The target was NAD kinase (nadK) from Syntrophomonas wolfei subsp. wolfei.

Target sequence: MKIILVNNRFKENTEKKAQEIAGQLSALNVEVIIDNGLDEPYAGTVDFIMVLGGDGTMLRAARRYGQRAIPVLGVNMGTVGFLSNIEINELAEYLPLILREEYSLEARMMLEVAVFQQQSLLTRVFCLNELLLRSNSPRMLSFALEISGQKLEPYRGDGLIVSTTTGSTAYSLSAGGPIADPQLDAFIVTPVASHIINKRPLVVSPEREISLHLLEEREAIIGIDGQIKMDFGAENRVLIKRAPHPLLMVNLKAKPFFTSIDRSLQRQ

Starting antibody Fv, numbered sequentially along each chain: VH: EVQLVQSGAEVKKPGASVKVSCKASGYTFTDYAIHWVRQAPGQGLEWIGGINTYTGDTYYRRKFQGRVTMTADTSTSTVYMELSSLRSEDTAVYYCARDESYYDWLSGTFDYWGQGTLVTVSS VL: DVQVTQSPSSLSASVGDRVTITCRSSQSLVYSEGNTYLSWYLHKPGKAPQLLIYDVSNRFSGVPDRFSGSGSGTDFTLTISSLQPEDFATYYCLQATHFPLTFGQGTKVEIK

The two are predicted to dock like this:
Amino acid sequence: MKIILVNNRFKENTEKKAQEIAGQLSALNVEVIIDNGLDEPYAGTVDFIMVLGGDGTMLRAARRYGQRAIPVLGVNMGTVGFLSNIEINELAEYLPLILREEYSLEARMMLEVAVFQQQSLLTRVFCLNELLLRSNSPRMLSFALEISGQKLEPYRGDGLIVSTTTGSTAYSLSAGGPIADPQLDAFIVTPVASHIINKRPLVVSPEREISLHLLEEREAIIGIDGQIKMDFGAENRVLIKRAPHPLLMVNLKAKPFFTSIDRSLQRQ
Amino acid sequence: EVQLVQSGAEVKKPGASVKVSCKASGYTFTDYAIHWVRQAPGQGLEWIGGINTYTGDTYYRRKFQGRVTMTADTSTSTVYMELSSLRSEDTAVYYCARDESYYDWLSGTFDYWGQGTLVTVSS
Amino acid sequence: DVQVTQSPSSLSASVGDRVTITCRSSQSLVYSEGNTYLSWYLHKPGKAPQLLIYDVSNRFSGVPDRFSGSGSGTDFTLTISSLQPEDFATYYCLQATHFPLTFGQGTKVEIK
């Protein structure tokens, strides 16, 4: 059995614990690959992914490995988050269940994001929470949104968020979007500081295709999960679809989503 | 309008503690981490540590570990930095700064800064 | 700790001059998906630092076009294409790819 152990780049703070876990797994004849994000993603076959850290570490793991249909377990290092399943002090208790594959999987929809310059594909990335289009200057954006070829009235404002339901408690919520049950598949389209009256958040079928482009020359940025940033200008277009594969999150311990909503509302 | 407003200057004796506040306004407090950076007289900028205002998680530079505590009060949108066992070399201007990275609160993109708080440690 | 060394430590220049400041890291600053957590700040006495450039080359909102950043891996450059009176300050680079976050020692730009 081969496992990827994903931790954050600040390995001095978590390295000792990651090495302890790697030692425990090695004693059980489990091969461990450590991924702190400083090296290229492991390209070989693996059976399981274990994420040590908060939601930000899970987002990186999802982008790197989410399309491989590998079970991913979030292990909380003592902090609040929406994407962890067990606490670090419970790991020894659950290891036998992990090794015997005695767990369920929860599918979480991902975005496939394709960015073009004119007609040429520049990059394709995957995203667990959201794509953010925003201004990179004091001036607002004027941009077009199309949903499955249907052109909406132009947007004016600071930008737009296209979120999964998993991302509904993140930037989308701060911009006025709804909280969505992460078990649902949907796009949530949330304007950012819109100057157009009656531009409300939209909940859109995951079968739709979403396209964005600028209507005026402006400096803008595409943000992916708040961790990847790309320049975006009048020569660019972005296309957003449901990714081919969901993130397969391991469920060993019931994690009540709805009781944690209070912290999200307090951020308002 | 994003603003970070810090508490006023402090004069302390060696061995004492100081607690500096940083009150945030103009944005959703828990969406952004707050870091602390200091500058001693004639020296460059030095990162002290940061706090994730949503989770309460902290990372401290090793030289401050055990002497620094950062806390966040979401009801007042205020971060506190407490530095104990003060020495004369802790004399510096202390700044709070907002990290713009939402999920990776340690990106080091400090988009807005407080005005600074002079802490003087003298016997 | 990752060492970040700026060059020069100080310089004298006139209004209208092109100014180049380098920042060299003891380790690569490249992270996942090519992210490089390298930023540049301007600092004047009695004022808070101001963000100029983030992620190597991205100008922060409201920063004039005369400021540009470039580089990769371990070697980074801040360029001021035509120095203005308000640009006389100390400049710092900051790396945040590795723990702990470390500033360069600073480059003081003085009027000639």

All structures and outcomes here were computed, not measured, and reflect a model's assessment of the interface.

Round 1 changed VH Tyr59 to Thr, VH Ser101 to Ala and VL Ser32 to Asp, and predicted affinity stayed about the same. VL Asp32 replaced a hydrogen bond to target Arg64 with salt bridges to Arg63 and Arg64, but neighbouring VL Glu33 lost its own bridge to Arg63. VH Thr59 traded packing on target Phe10 and Asn13 for a hydrogen bond to Asn13, while VH position 101 remained peripheral. Gains and losses may have cancelled, and the parent sequence stood.

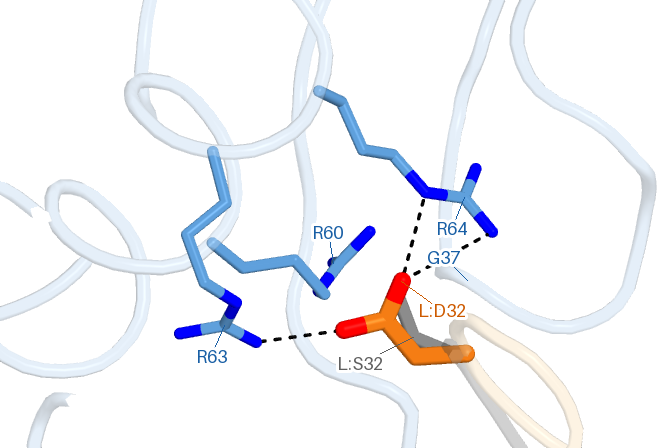
VL Ser32 to Asp, with the old side chain gray, the new one orange, and target Gly37, Arg60, Arg63 and Arg64 blue. Throughout, dashed lines are the polar contacts of just the one model drawn; some don't hold up in repeat predictions, and the text doesn't count them.

In round 2, VL Glu33 to Leu and VL Asn35 to Leu left the design far less likely to bind, by the model. These CDR-L1 residues had supplied a salt bridge to target Arg63 and a hydrogen bond to the Gln227 backbone, neither of which a leucine side chain can make. No reliable pose emerged, and both mutations were dropped.

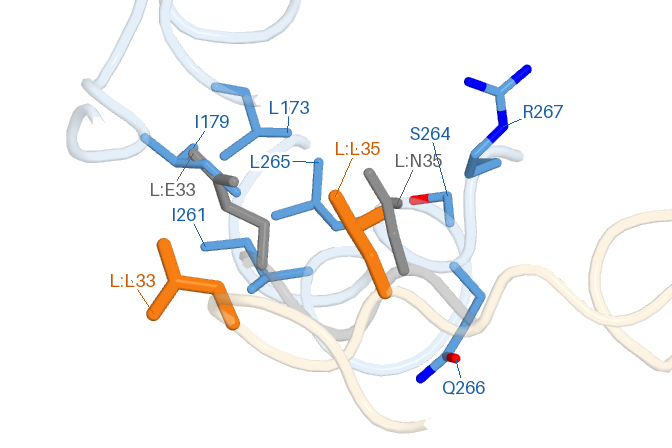
VL Glu33 to Leu and Asn35 to Leu near target Leu173, Ile179 and Leu265, with the old binder overlaid on the new pose.

Round 3 paired VH Trp105 to Tyr with VL Asn35 to His and came out far ahead in the prediction. The CDR-H3 tryptophan had made no stable contact, whereas tyrosine packed against target Gln227 and hydrogen-bonded to its backbone. VL His35 gave up the asparagine's bond to that residue. The pose also shifted, with VH Tyr102 taking over from VH Tyr103 against target Leu59, Asn129 and Glu130. Both mutations entered the parent sequence.

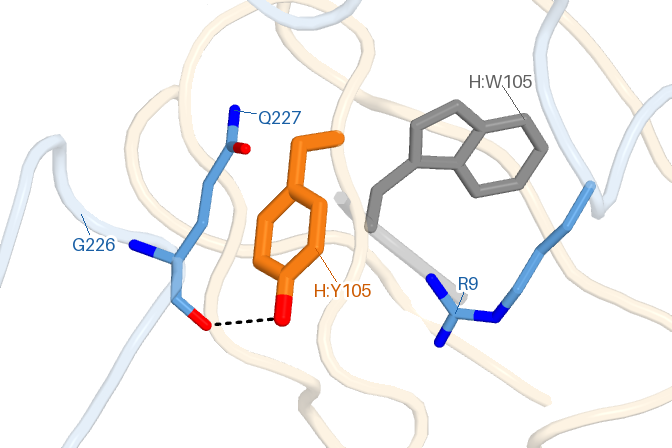
VH Trp105 to Tyr beside target Arg9, Gly226 and Gln227, with the old binder overlaid on the new pose.

With VH Thr30 to Asp and VL His35 back to Asn, round 4 slightly outperformed the parent sequence in silico. VL Asn35 recovered its hydrogen bond to the target Gln227 backbone, while VH Asp30 only grazed target Arg267. Both were kept. Since the histidine proved dispensable, VH Tyr105 probably explained the previous gain.

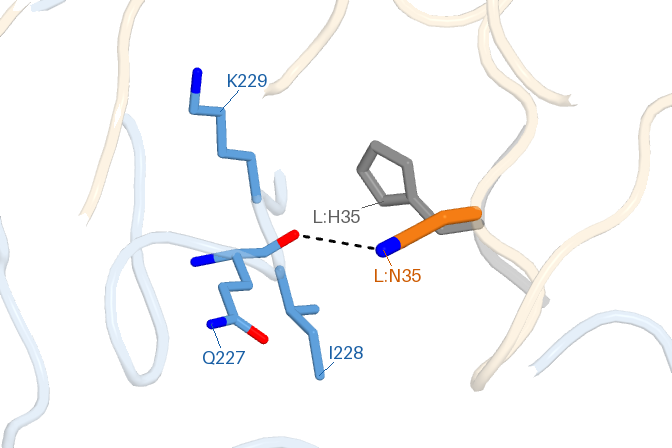
VL His35 to Asn beside target Gln227, Ile228 and Lys229.

Round 5 combined VH Tyr103 to Phe, VL Asn58 to Arg and VL Thr97 to Asp, and predicted affinity was much lower. VL Arg58 gained a salt bridge to target Asp231, but VL Asp97 lost the backbone hydrogen bond to target Arg9. VH Phe103 stayed on target Ala170 while exchanging Asp55 for Arg267, and VH Tyr102 lost its contacts with target Leu59 and Asn129. No single mutation could be blamed, and none was retained.

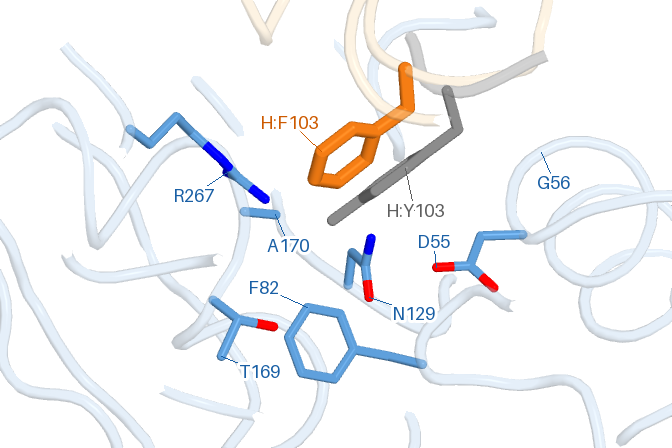
VH Tyr103 to Phe among target Asp55, Asn129, Ala170 and Arg267.

VH Asp30 to Thr, VH Thr55 to Asp and VH Gly56 to Ser, in round 6, were together predicted to destabilize the complex. In CDR-H2, Asp55 rested against target Thr79 without the former backbone hydrogen bond, and the other two positions made little or no contact. Replacing a flexible glycine may also have strained the loop. The parent sequence was unchanged.

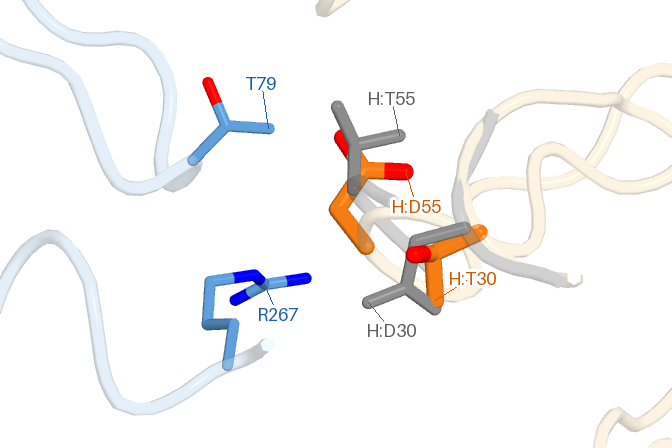
VH Thr55 to Asp and Asp30 to Thr, with target Thr79 and Arg267.

Round 7 introduced VH Glu100 to Val, VH Asp104 to Thr, VH Tyr105 to Thr and VL Tyr31 to Glu, and fell far behind in the prediction. VH Asp104 had hydrogen-bonded to target Asn8, Thr57 and the backbone of Gly54, Gly56 and Thr57, a natural site for a carboxylate. VH Glu100 had paired with target Lys229, VH Tyr105 had held target Gln227, and VL Tyr31 had lain across target Arg9, Leu38 and Arg60. With all four replaced, the model could not place the antibody with confidence, and the set was discarded.

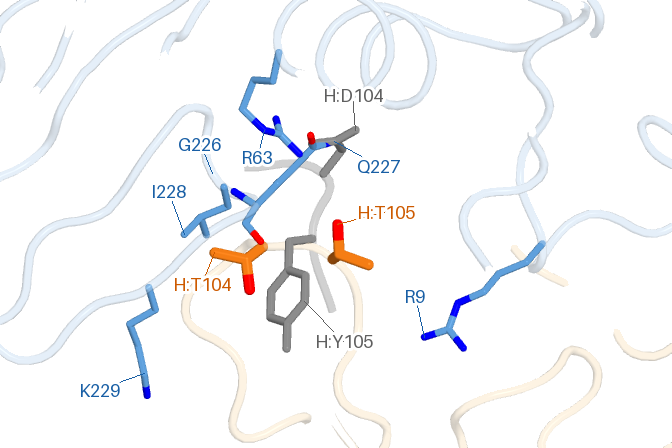
VH Asp104 to Thr and Tyr105 to Thr near target Arg9, Arg63 and Gln227, with the old binder overlaid on the new pose.

In round 8, VH Asp30 to Thr and VH Asp99 to Gly made little difference in silico. VH Thr30 hydrogen-bonded to target Arg267, while VH position 99 made no lasting contact either way. Losses elsewhere, including the bond from VH Thr55 to target Thr79, may have offset the gain. Neither mutation was carried forward.

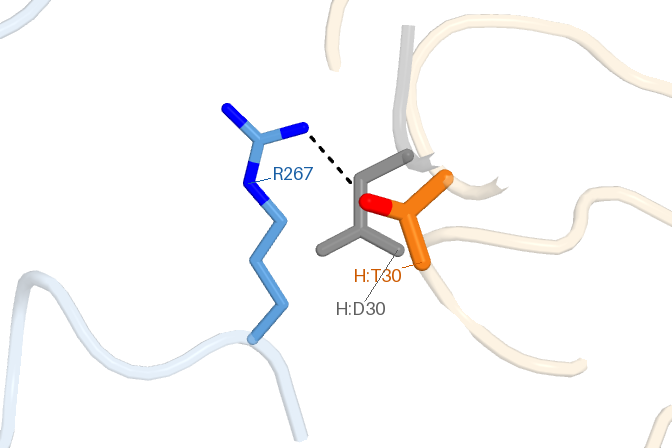
VH Asp30 to Thr beside target Arg267.

Round 9 brought together VH Tyr103 to Phe, VH Thr109 to Ala, VL Asn35 to Ser, VL Asn58 to Arg and VL Phe60 to Leu, and predicted affinity was slightly higher. The long VL Arg58 side chain reached target Asp231 for a salt bridge and also bonded to the Lys229 backbone. VH Phe103 this time preserved the packing on target Asp55 and Ala170. Against that, VL Ser35 lost the bond to target Gln227, and VH Glu100 its bridge to target Lys229. VH Ala109 and VL Leu60 made no persistent contact. All five joined the parent sequence. Their success cast suspicion on VL Asp97 in round 5, although the backgrounds differed.

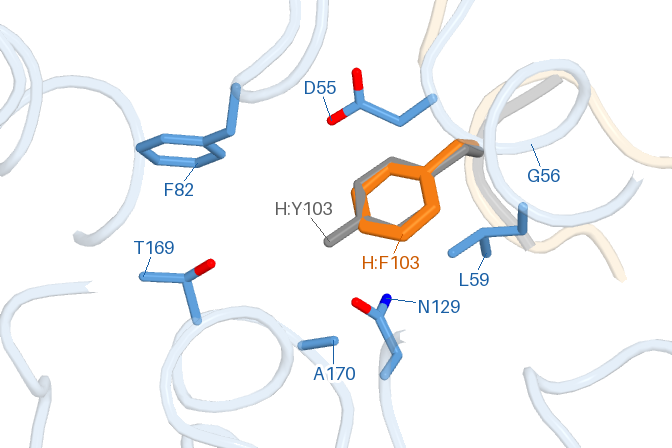
VH Tyr103 to Phe among target Asp55, Leu59, Phe82 and Ala170.

Round 10, VH Ala109 to Thr with VL Asp55 to Thr, was predicted to destabilize the complex severely. VH position 109 stayed off the target, whereas the CDR-L2 mutation removed a salt bridge to target Lys229. That lost charge seemed the likelier cause, even though VH Glu100 regained its bridge to the same lysine. The pair was rejected.

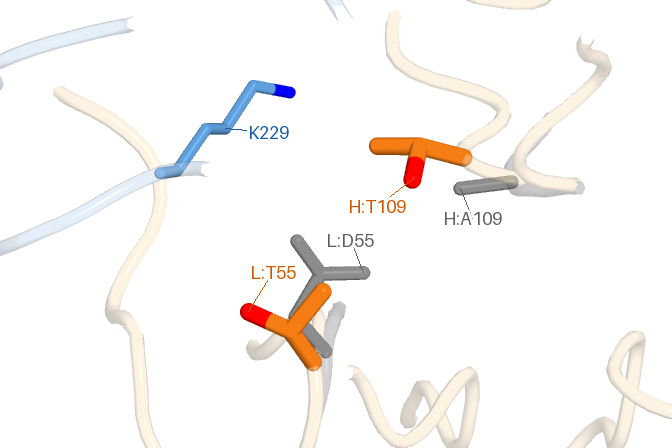
VL Asp55 to Thr and VH Ala109 to Thr, with target Lys229.

VH Ala109 to Thr and VL Ser61 to Thr came out about level with the parent sequence in the round 11 prediction. VL Thr61 turned a glancing contact into packing on target Ser137 and Pro138 and a hydrogen bond to the Asn136 backbone, while VH Asp57 lost its salt bridge to target Lys11. Neither mutation was kept, but the result suggested that VH Thr109 alone cost little.

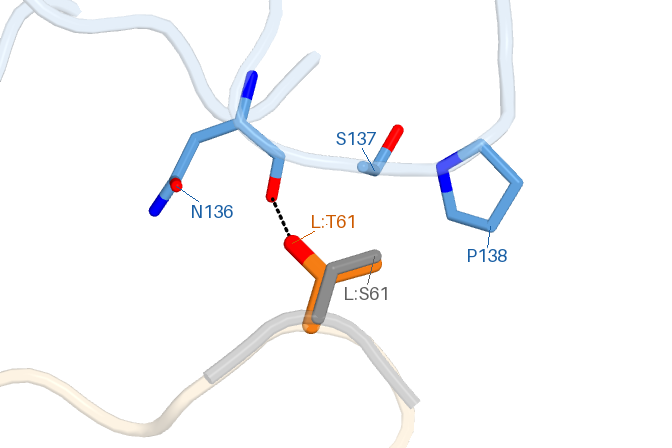
VL Ser61 to Thr beside target Asn136, Ser137 and Pro138.

In round 12, VH Glu100 to Gln with VH Ala109 to Thr underperformed in silico. VH Glu100 had only brushed target Tyr171, and neither new residue made a stable contact, so direct contacts did not explain the result. The negative charge may have mattered at longer range, perhaps toward target Lys229. The parent sequence remained.

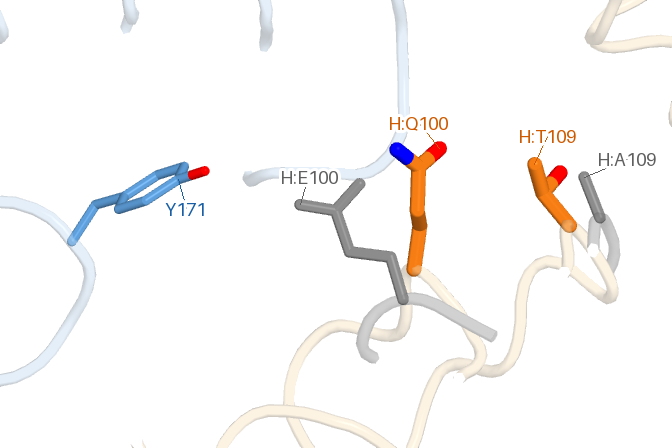
VH Glu100 to Gln and Ala109 to Thr, with target Tyr171.

Round 13 changed VH Tyr59 to Phe and VH Ala109 to Thr, and the model judged binding much less likely. The tyrosine had packed against target Phe10 and Lys11, which phenylalanine scarcely reached, and VH Tyr102 lost its bond to target Asn129. Threonine had been tolerated at VH position 59 in round 1, in the earlier pose, so a hydroxyl may have mattered more than the ring, although the tyrosine showed no hydrogen bond to the target. Both mutations were dropped.

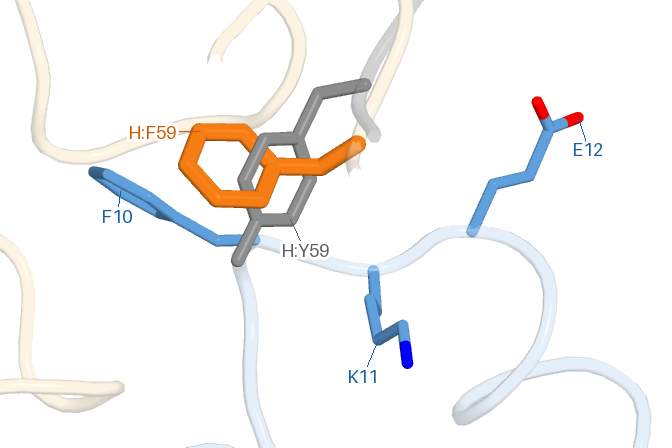
VH Tyr59 to Phe beside target Phe10, Lys11 and Glu12.

With VH Ala109 to Thr and VL Thr97 to Leu, round 14 came out behind in the prediction. In CDR-L3, leucine packed against target Arg9 and Leu38, where threonine had only skimmed Leu38. However, VL Tyr31 lost its bond to the target Asn36 backbone, so the added bulk may have disturbed nearby contacts. The pair was not adopted.

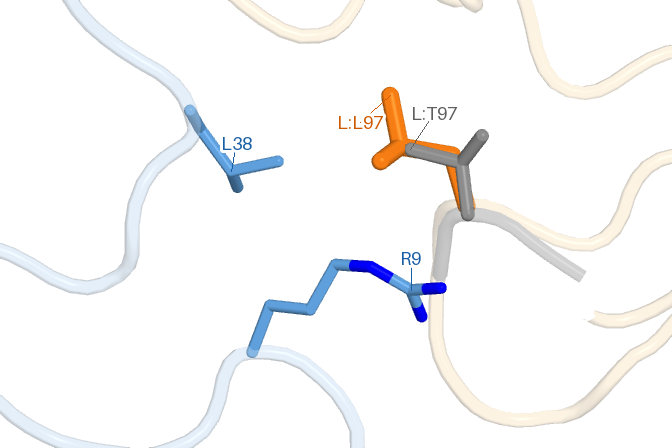
VL Thr97 to Leu beside target Arg9 and Leu38.

The best design was that of round 9, far ahead of the start in predicted affinity. It carried VH Asp30, Phe103, Tyr105 and Ala109, with VL Ser35, Arg58 and Leu60.

Final sequence: VH: EVQLVQSGAEVKKPGASVKVSCKASGYTFDDYAIHWVRQAPGQGLEWIGGINTYTGDTYYRRKFQGRVTMTADTSTSTVYMELSSLRSEDTAVYYCARDESYFDYLSGAFDYWGQGTLVTVSS VL: DVQVTQSPSSLSASVGDRVTITCRSSQSLVYSEGSTYLSWYLHKPGKAPQLLIYDVSRRLSGVPDRFSGSGSGTDFTLTISSLQPEDFATYYCLQATHFPLTFGQGTKVEIK

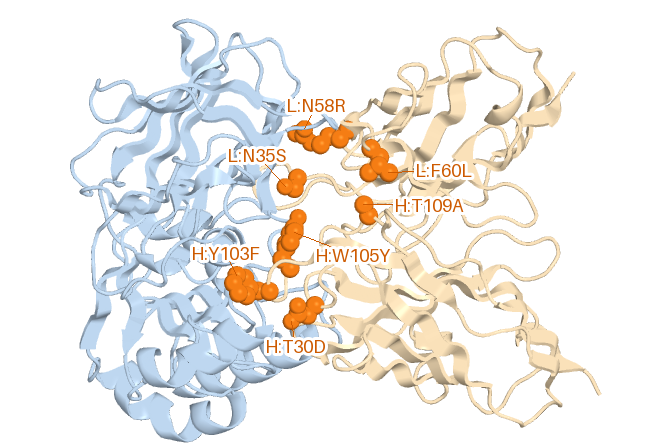
The final complex, with the target pale blue, the binder pale orange and side chains that differ from the start as orange spheres.

The predictions favored an interface centred on CDR-H3. VH Tyr102 offered a ring and hydroxyl to target Leu59, Asn129 and Glu130, an aromatic at VH position 103 covered target Ala170, and VH Asp104 fitted the target backbone around Gly54. Tyrosine rather than tryptophan at VH position 105, against target Gln227, was the likeliest source of the largest gain.

Around that core, the model preferred complementary charges: VL Glu33 for target Arg63, VL Asp55 for target Lys229 and VL Arg58 for target Asp231. It also favored keeping VL Tyr31 against target Arg60 and VH Tyr59 against target Phe10. The changes to avoid, all tested only in combination, were leucines at VL positions 33 and 35, loss of the acids at VL position 55 or VH positions 100 and 104, phenylalanine at VH position 59, and aspartate or leucine at VL position 97.